Side-chain swaps in a minibinder against a cupin domain protein

The target was a cupin domain-containing protein from Sphingomonadaceae, shown here as a sequence that may be one domain of the full protein. Its binding site combined beta strands with neighboring glycine-rich loops, and the binder was a 69-residue, three-helix design. All structures and outcomes below came from computation, and none was checked in the laboratory.

Target sequence: MSDIVKAKQEGRGFYSNVRDPHLKWSKRGLNARTCTISLGPDGDQDAPVAAIIWLNSGPGDPLRGRHSHSCDAINLVVEGGMYMDGIWLRPGQAKIVPADTNYGDATVTGEGCIFLEIFGDHHGARPVYDEPEEMAYWNEVHGNVLDR

Starting binder sequence: MKYKELRLEIKELLQIVMAGEPSEEEFEEILDELVELEIELIKKGGNYSEQSVENFREFVREEYEKFKR

Here is the predicted structure of the unmutated complex.
């Protein structure tokens, strides 16, 4: 039982940070990991969800391709940075993306990037990539991050 | 150039800038090529502006400068 679930059951807050070693991370390919935080009842696919995403720099596989989500999302950079769509995001800066808006082609800074992403619902958190090969790759390596 | 080819070429050149330790002369040549490719890419995505190009140039230059210090 995660500390977040226990806190919810006890009616209290859970306090953490993006580098807390007790966060549950899903390994994602060579250069990424994700901590998914459900914000509603377990299994409620209409409830919002948050993800702390940790991208390492490198030639590997942060998925860089163009994609969309079926819900609104916000991406707040916490550490490092990324460039996409003509914008360089630094710590404290955010990209707000409406539902069904295509974005991507991201480059991560040399020190990597840690960001918080909040999706309007669990259904929309699953990305739809323009390229079928990237969609297949996401399903293979990231498809279980939302099963919680 | 097709979208997937653009992405691959940009990725390869960024890897050289960020990990390959090019000389100042090599870097400026790579940056010029990167900017040309990025303009084509962001036009396909509808994000082209003079400011977008300046943002990209600043980003790439800052990444190059990090390993010199």
């Amino acid at each position: 039982m995660s500390d977040i679930v226990k806190a919810k059951q006890e009616g209290r807050g859970f306090y953490s940070n993006v580098r807390d070693p007790h966060l549950k991370w899903s390994k994602r390919g060579l250069n990424a990991r994700t901590c998914t935080i459900s914000l509603g009842p377990d299994g409620d696919q209409d409830a919002p969800v948050a993800a702390i995403i940790w991208l390492n720099s490198g030639p590997g596989d942060p998925l860089r391709g163009r994609h969309s989500h079926s819900c609104d999302a916000i991406n707040l950079v916490v550490e490092g940075g990324m460039y996409m769509d003509g914008i360089w995001l630094r710590p404290g800066q955010a990209k707000i993306v409406p539902a069904d808006t295509n974005y991507g082609d991201a480059t991560v800074t040399g020190e990597g990037c840690i960001f918080l992403e909040i999706f309007g619902d669990h259904h929309g958190a699953r990305p739809v990539y323009d390229e079928p090969e990237e969609m297949a790759y996401w399903n293979e390596v990231h498809g279980n991050v939302l099963d919680r | 150039m097709k979208y997937k080819e653009l992405r691959l070429e940009i990725k390869e050149l960024l890897q050289i800038v960020m990990a390959g330790e090019p000389s100042e002369e090599e870097f400026e040549e790579i940056l010029d090529e990167l900017v040309e490719l990025e303009i084509e890419l962001i036009k396909k995505g509808g994000n082209y502006s003079e400011q977008s190009v300046e943002n990209f140039r600043e980003f790439v230059r800052e990444e190059y400068e990090k390993f010199k210090r």

The target's strands presented Tyr83, Trp88 and Thr107, while its loops supplied Pro59, Gly86, Asp105 and the stretch from Thr109 to Glu111. Each candidate was made from the incumbent, the best design up to that point, and compared with it. The starting design was the first incumbent.

The first candidate combined E38R and E62D. Binder Glu38, in helix 2, had packed against target Tyr83 and hydrogen-bonded to it, and Glu62, in helix 3, had rested on target Trp88. The pair was predicted to be neutral and was not kept. Arg38 still lay against Tyr83 but now hydrogen-bonded to target Thr107 and the backbone of Asp105, while Asp62 stayed on Trp88. One set of polar contacts had apparently been traded for another of similar worth.

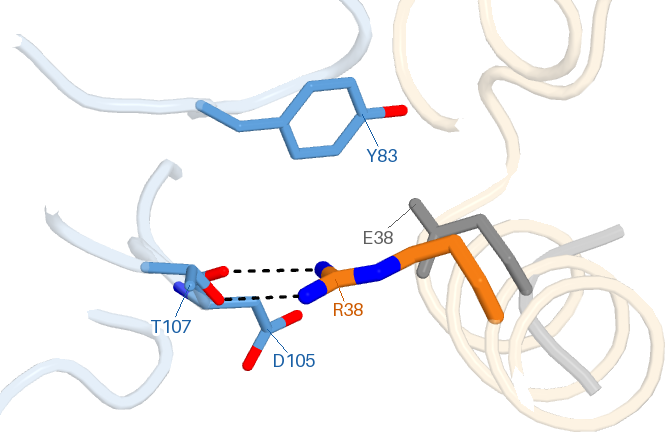
Binder swap E38R near target Tyr83, Asp105 and Thr107, with the old side chain in gray, the new one in orange and target residues in blue. Each close-up shows one of several predicted models, with close polar atoms joined by dashes; the discussion ignores those that don't recur across predictions.

M18L and E58Q were tried together. Binder Met18, in helix 1, had touched target Thr109, and Glu58, in helix 3, had lain against target Trp88. This combination was predicted to be strongly deleterious. No reliable binding arrangement emerged, so there were no new contacts to inspect. Shorter, branched leucine may have fitted poorly where methionine had reached, but its effect could not be separated from the loss of charge at position 58.

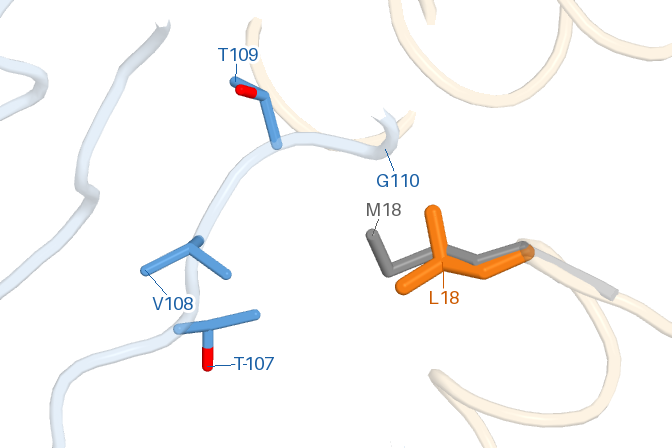
Binder swap M18L beside target Thr107, Val108, Thr109 and Gly110.

Another candidate altered helix 1 with R7L and Q15W. Binder Arg7 had formed salt bridges with target Asp105 and Glu134, and Gln15 had packed against target Pro59. The swaps were predicted to be very harmful, and the binder could not be placed with confidence. Leucine cannot pair with acidic groups, and tryptophan needs much more room than glutamine, so either might have been responsible.

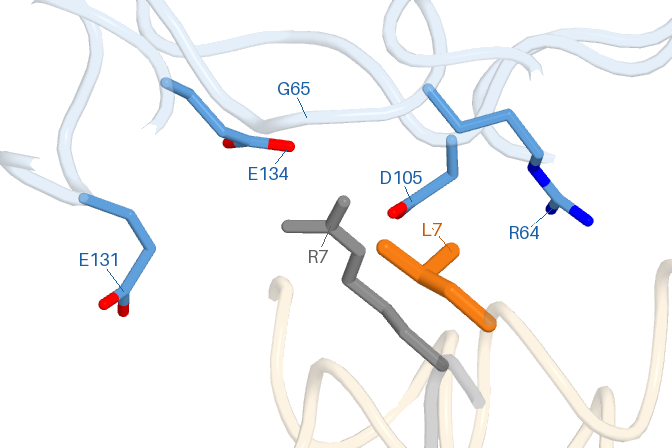
Binder swap R7L with target Arg64, Asp105, Glu131 and Glu134.

Y3R replaced a tyrosine near the start of binder helix 1 that had packed against target Arg66 and Asp105 and hydrogen-bonded to the latter. The change was predicted to be harmful. Arg3 kept the packing and made a salt bridge with Asp105, but it also brought a positive charge close to Arg66. In this design, that repulsion may have outweighed the new ion pair.

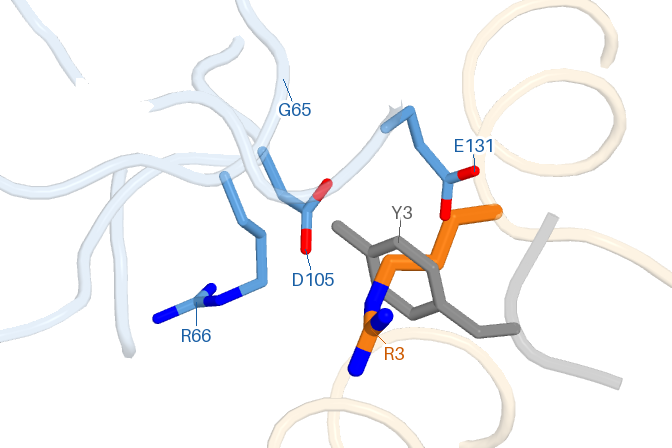
Binder swap Y3R among target Gly65, Arg66, Asp105 and Glu131.

The next candidate carried E38M and F59M. Binder Glu38 had hydrogen-bonded to target Tyr83, and Phe59, in helix 3, had sat among target Tyr83, Trp88, Thr107 and Thr109. Together the swaps were predicted to be severely deleterious, leaving no dependable model of the complex. Flexible methionine was plausibly a poor substitute for a flat ring among aromatic neighbors, although the polar group at position 38 had also been removed.

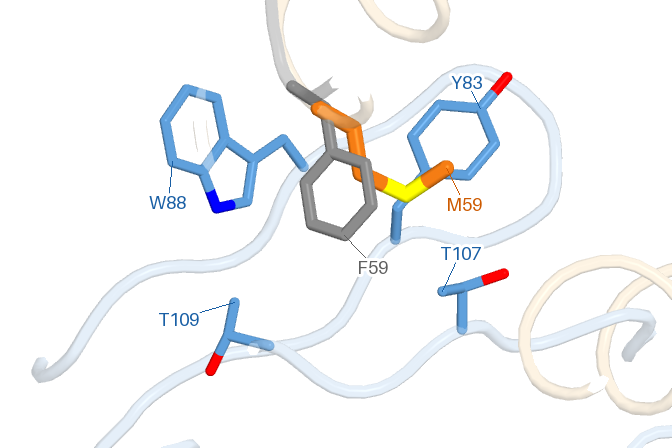
Binder swap F59M, laid onto the earlier design's pose, with target Tyr83, Trp88, Thr107 and Thr109.

K4R exchanged one basic residue for another in helix 1, where binder Lys4 had packed against target Glu131 and formed a salt bridge with Glu133. It was predicted to be deleterious. Arg4 preserved the salt bridge but not the packing, and binder Met18 and Leu41 lost their contacts with target Thr109 and Asp105. Although binder Arg7 and Lys11 gained contacts, the bulkier charged group may have nudged the binder into a poorer fit.

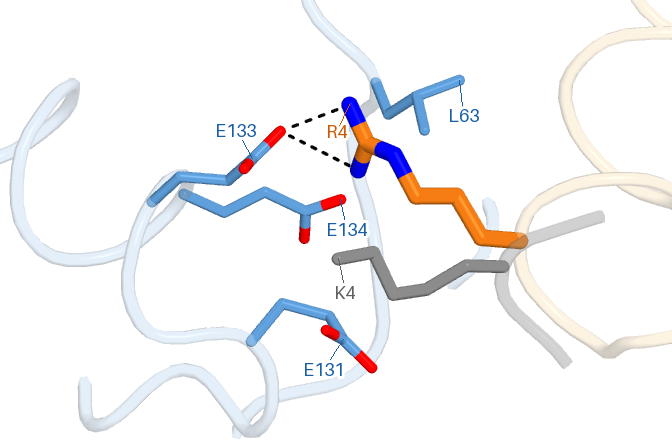
Binder swap K4R near target Leu63, Glu131, Glu133 and Glu134.

K11N shortened a helix 1 side chain of the binder that had rested on target Pro59. This swap was predicted to be beneficial, and the candidate became the incumbent. Asn11 only grazed target Pro59 and Gly60. Elsewhere, the backbone of binder Ser52 gained a hydrogen bond to target Tyr83 as Glu38 lost its own, and binder Phe67 met target Gly110. A small, uncharged residue may have let the binder settle more comfortably against the loop, since the new side chain itself added little contact.

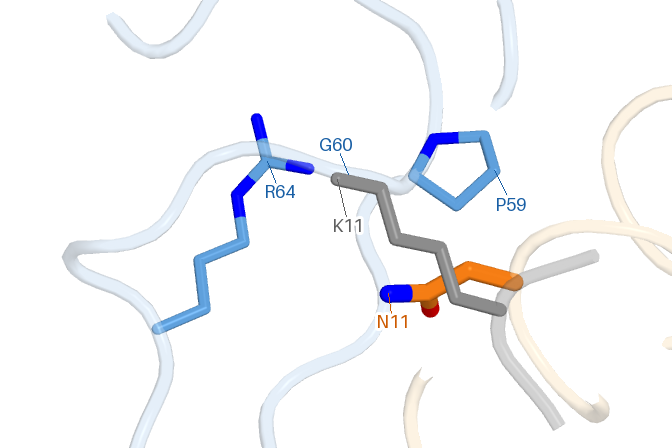
Binder swap K11N beside target Pro59, Gly60 and Arg64.

M18W and F67Y were then introduced together. In the incumbent, binder Met18 in helix 1 and Phe67 in helix 3 had both touched target Gly110. The pair was predicted to be helpful, and both swaps were carried forward. Trp18 spread across target Ser57, Thr109 and Gly110, while Tyr67 stayed on Gly110 and hydrogen-bonded to the backbone of Glu111. Binder Gln15 also gained a bond to the Ser57 backbone, though a few packing contacts elsewhere lapsed. Glycine leaves the main chain exposed, which probably suited both a broad ring and an added hydroxyl, but neither swap was tested alone.

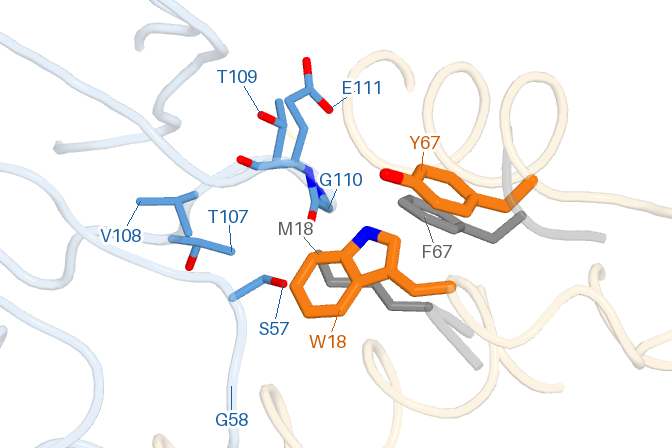
Binder swaps M18W and F67Y around target Ser57, Thr109, Gly110 and Glu111.

E63R reversed a charge in helix 3. Binder Glu63 had packed against target Thr109 and hydrogen-bonded to the backbone of Gly110, while lying close to the similarly charged Glu111. The reversal was predicted to be highly deleterious, and no trustworthy complex was obtained. Glutamate can accept a hydrogen bond from a backbone amide, whereas the arginine side chain is a donor. That bond and the fit against the loop probably mattered more than relief of the repulsion.

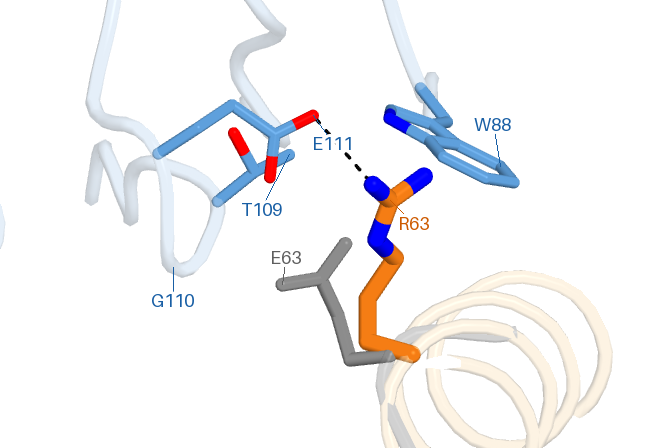
Binder swap E63R with target Trp88, Thr109, Gly110 and Glu111.

A further candidate paired F59V with E62D. Binder Phe59 had packed against the target's Tyr83, Trp88, Thr107 and Thr109, and Glu62 had by now added a salt bridge with target Arg90 to its contact with Trp88. These swaps were predicted to be very harmful, with no convincing placement of the binder. Because E62D had been tolerated in an earlier pair, suspicion fell mainly on valine, which is small and favors helices less. Shortening Glu62 could nevertheless have cost the newer salt bridge.

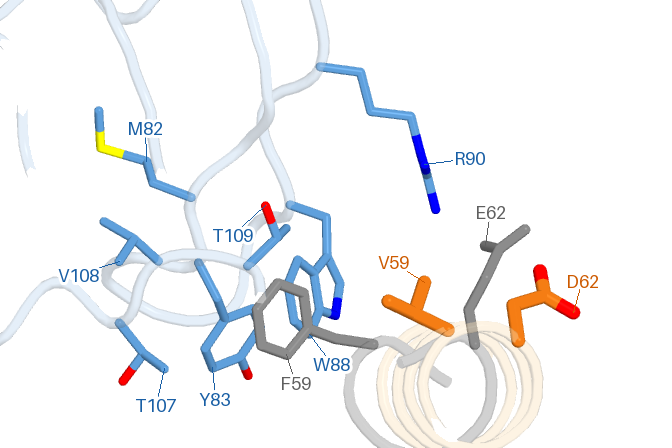
Binder swaps F59V and E62D near target Tyr83, Trp88, Arg90, Thr107 and Thr109.

I42L changed a helix 2 residue of the binder that had made no consistent contact with the target. The swap was predicted to be beneficial, and this candidate took over as the incumbent. Leu42 lightly brushed target Tyr83, Asp85 and Gly86. Binder Glu38 regained its packing on Tyr83, and Leu8 reached target Pro62, while Leu41 left Asp105. Such light contact did not fully explain the gain, and leucine's greater preference for helices may have contributed.

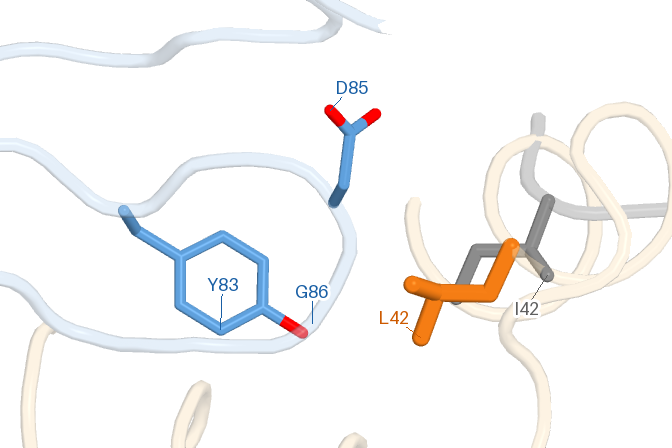
Binder swap I42L beside target Tyr83, Asp85 and Gly86.

L42N was next combined with F59M. Binder Leu42 had sat at the fringe of the site, whereas Phe59 now touched target Met82, Tyr83, Trp88, Thr107, Val108 and Thr109. The result was predicted to be strongly deleterious. Asn42 had no lasting contact with the target, and Met59 retained only Tyr83 and Trp88. The smaller footprint suggested that methionine could not fill the ring's place, though polar asparagine may also have unsettled helix 2.

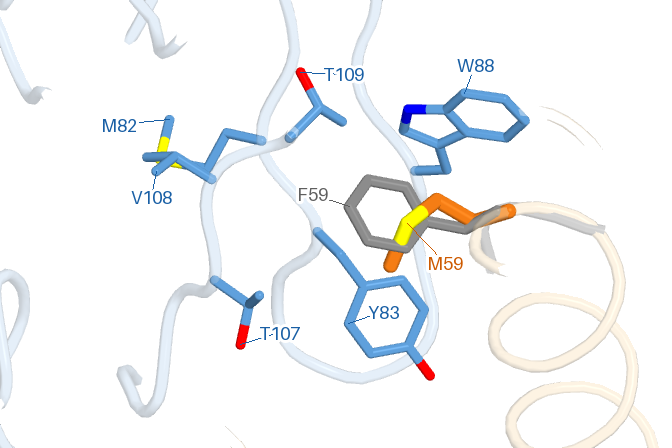
Binder swap F59M among target Met82, Tyr83, Trp88, Thr107, Val108 and Thr109.

R7S trimmed binder Arg7, which in this incumbent made only glancing contact with target Arg64, Asp105 and Ala106. The swap was predicted to be harmful. Ser7 just reached Asp105, and binder Phe59 lost touch with target Met82. These small changes gave no clear explanation, but arginine may have supplied a looser attraction to nearby acidic residues or better support for the helix.

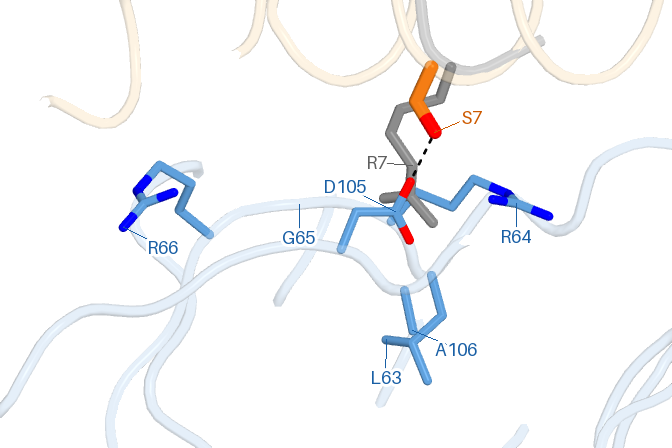
Binder swap R7S near target Arg64, Asp105 and Ala106.

Y3R was revisited in the current incumbent, where binder Tyr3 had packed against target Gly65, Arg66 and Asp105 and hydrogen-bonded to Asp105. This time it was predicted to be harmless, though without enough benefit to be kept. Arg3 again paired with Asp105 while lying near the positive charge of Arg66. Binder Arg7 recovered a salt bridge with target Glu134, which may have helped offset the cost. The effect of this swap thus seemed to depend on the surrounding design.

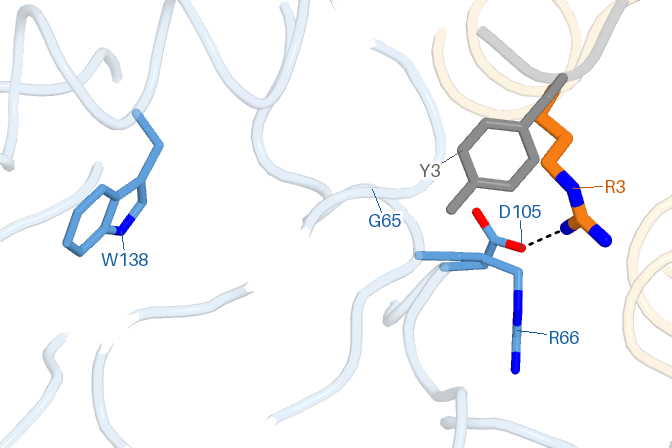
Binder swap Y3R with target Gly65, Arg66, Asp105 and Trp138.

S52Q and F59S both altered helix 3. Binder Ser52 had packed against target Gly86 and hydrogen-bonded to Tyr83 through its own backbone, and Phe59 had covered the strand surface around target Tyr83 and Trp88. The pair was predicted to be severely harmful, and the binder's position was left uncertain. Serine at position 59 probably vacated a hydrophobic patch, while glutamine at position 52 may have crowded a close approach.

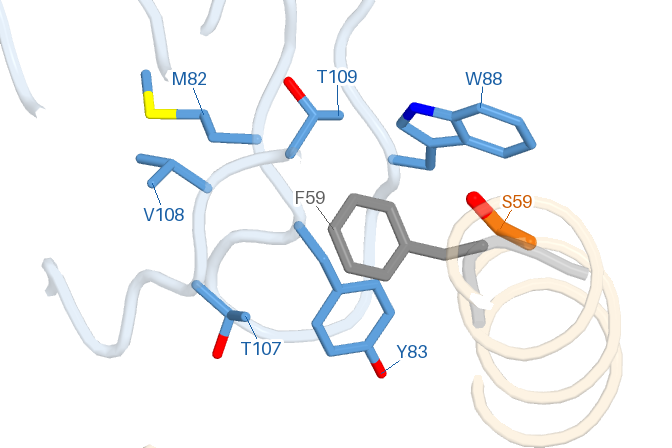
Binder swap F59S, laid onto the earlier design's pose, with target Met82, Tyr83, Trp88, Thr107, Val108 and Thr109.

E58I put a hydrophobic residue where binder Glu58 had leaned on target Trp88. Its effect was predicted to be neutral, so the incumbent stood. Ile58 packed against the same ring, binder Asn47 gained a hydrogen bond to target Asp85, and Phe59 lost Met82. The contact apparently needed only a stretch of hydrocarbon, which either side chain could offer.

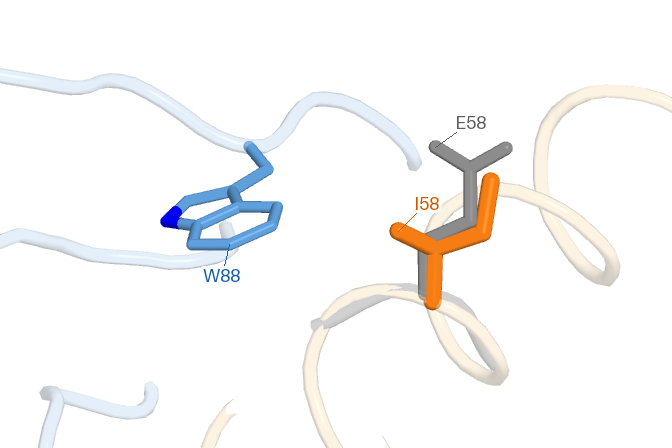
Binder swap E58I against target Trp88.

N55W enlarged a helix 3 residue of the binder that had hydrogen-bonded to the backbone of target Gly86. This swap was predicted to be harmless but brought no advantage, and it was not adopted. Trp55 gave up the bond and packed against target Ile87, so added hydrophobic contact may have roughly balanced the polar loss.

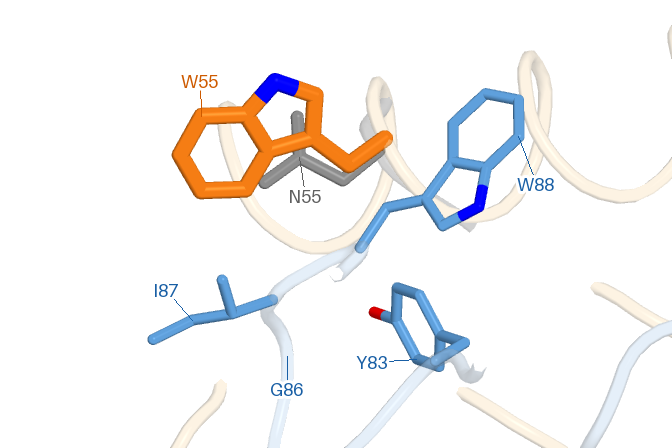
Binder swap N55W near target Tyr83, Gly86, Ile87 and Trp88.

The best design overall carried K11N, M18W, I42L and F67Y. It was predicted to be far better than the starting design, and its interface was modelled with confidence. In that model, binder Asn11 hydrogen-bonded to the backbone of target Gly58.

Final binder sequence: MKYKELRLEINELLQIVWAGEPSEEEFEEILDELVELEIELLKKGGNYSEQSVENFREFVREEYEKYKR

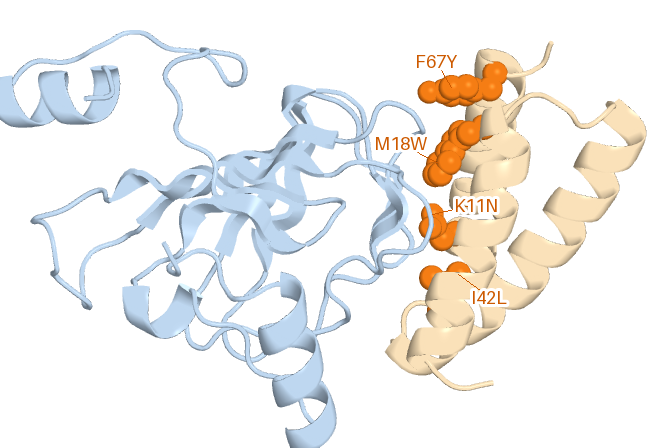
The whole final complex, with the target in pale blue, the binder in pale orange and side chains that differ from the start as orange spheres.

Taken together, the predictions favored a binder with phenylalanine at position 59, covering the strand surface around target Tyr83, Trp88 and Thr107. Every candidate with methionine, valine or serine there fared far worse, although each also carried a second swap. At the target loop from Thr109 to Glu111, they favored keeping binder Glu63 for its backbone hydrogen bond, with Trp18 and Tyr67 as an aromatic pair. Small, polar Asn11 suited the loop around target Pro59, and leucine suited binder position 42 at the edge of the site. Near the target's acidic residues, binder Lys4 and Arg7 were best left in place, and arginine offered no gain over Tyr3. Binder positions 55 and 58 accepted hydrophobic replacements without benefit. The changes to avoid, by these predictions, were removing the ring at position 59, reversing the charge at position 63, shortening Arg7 and exchanging Lys4 for arginine.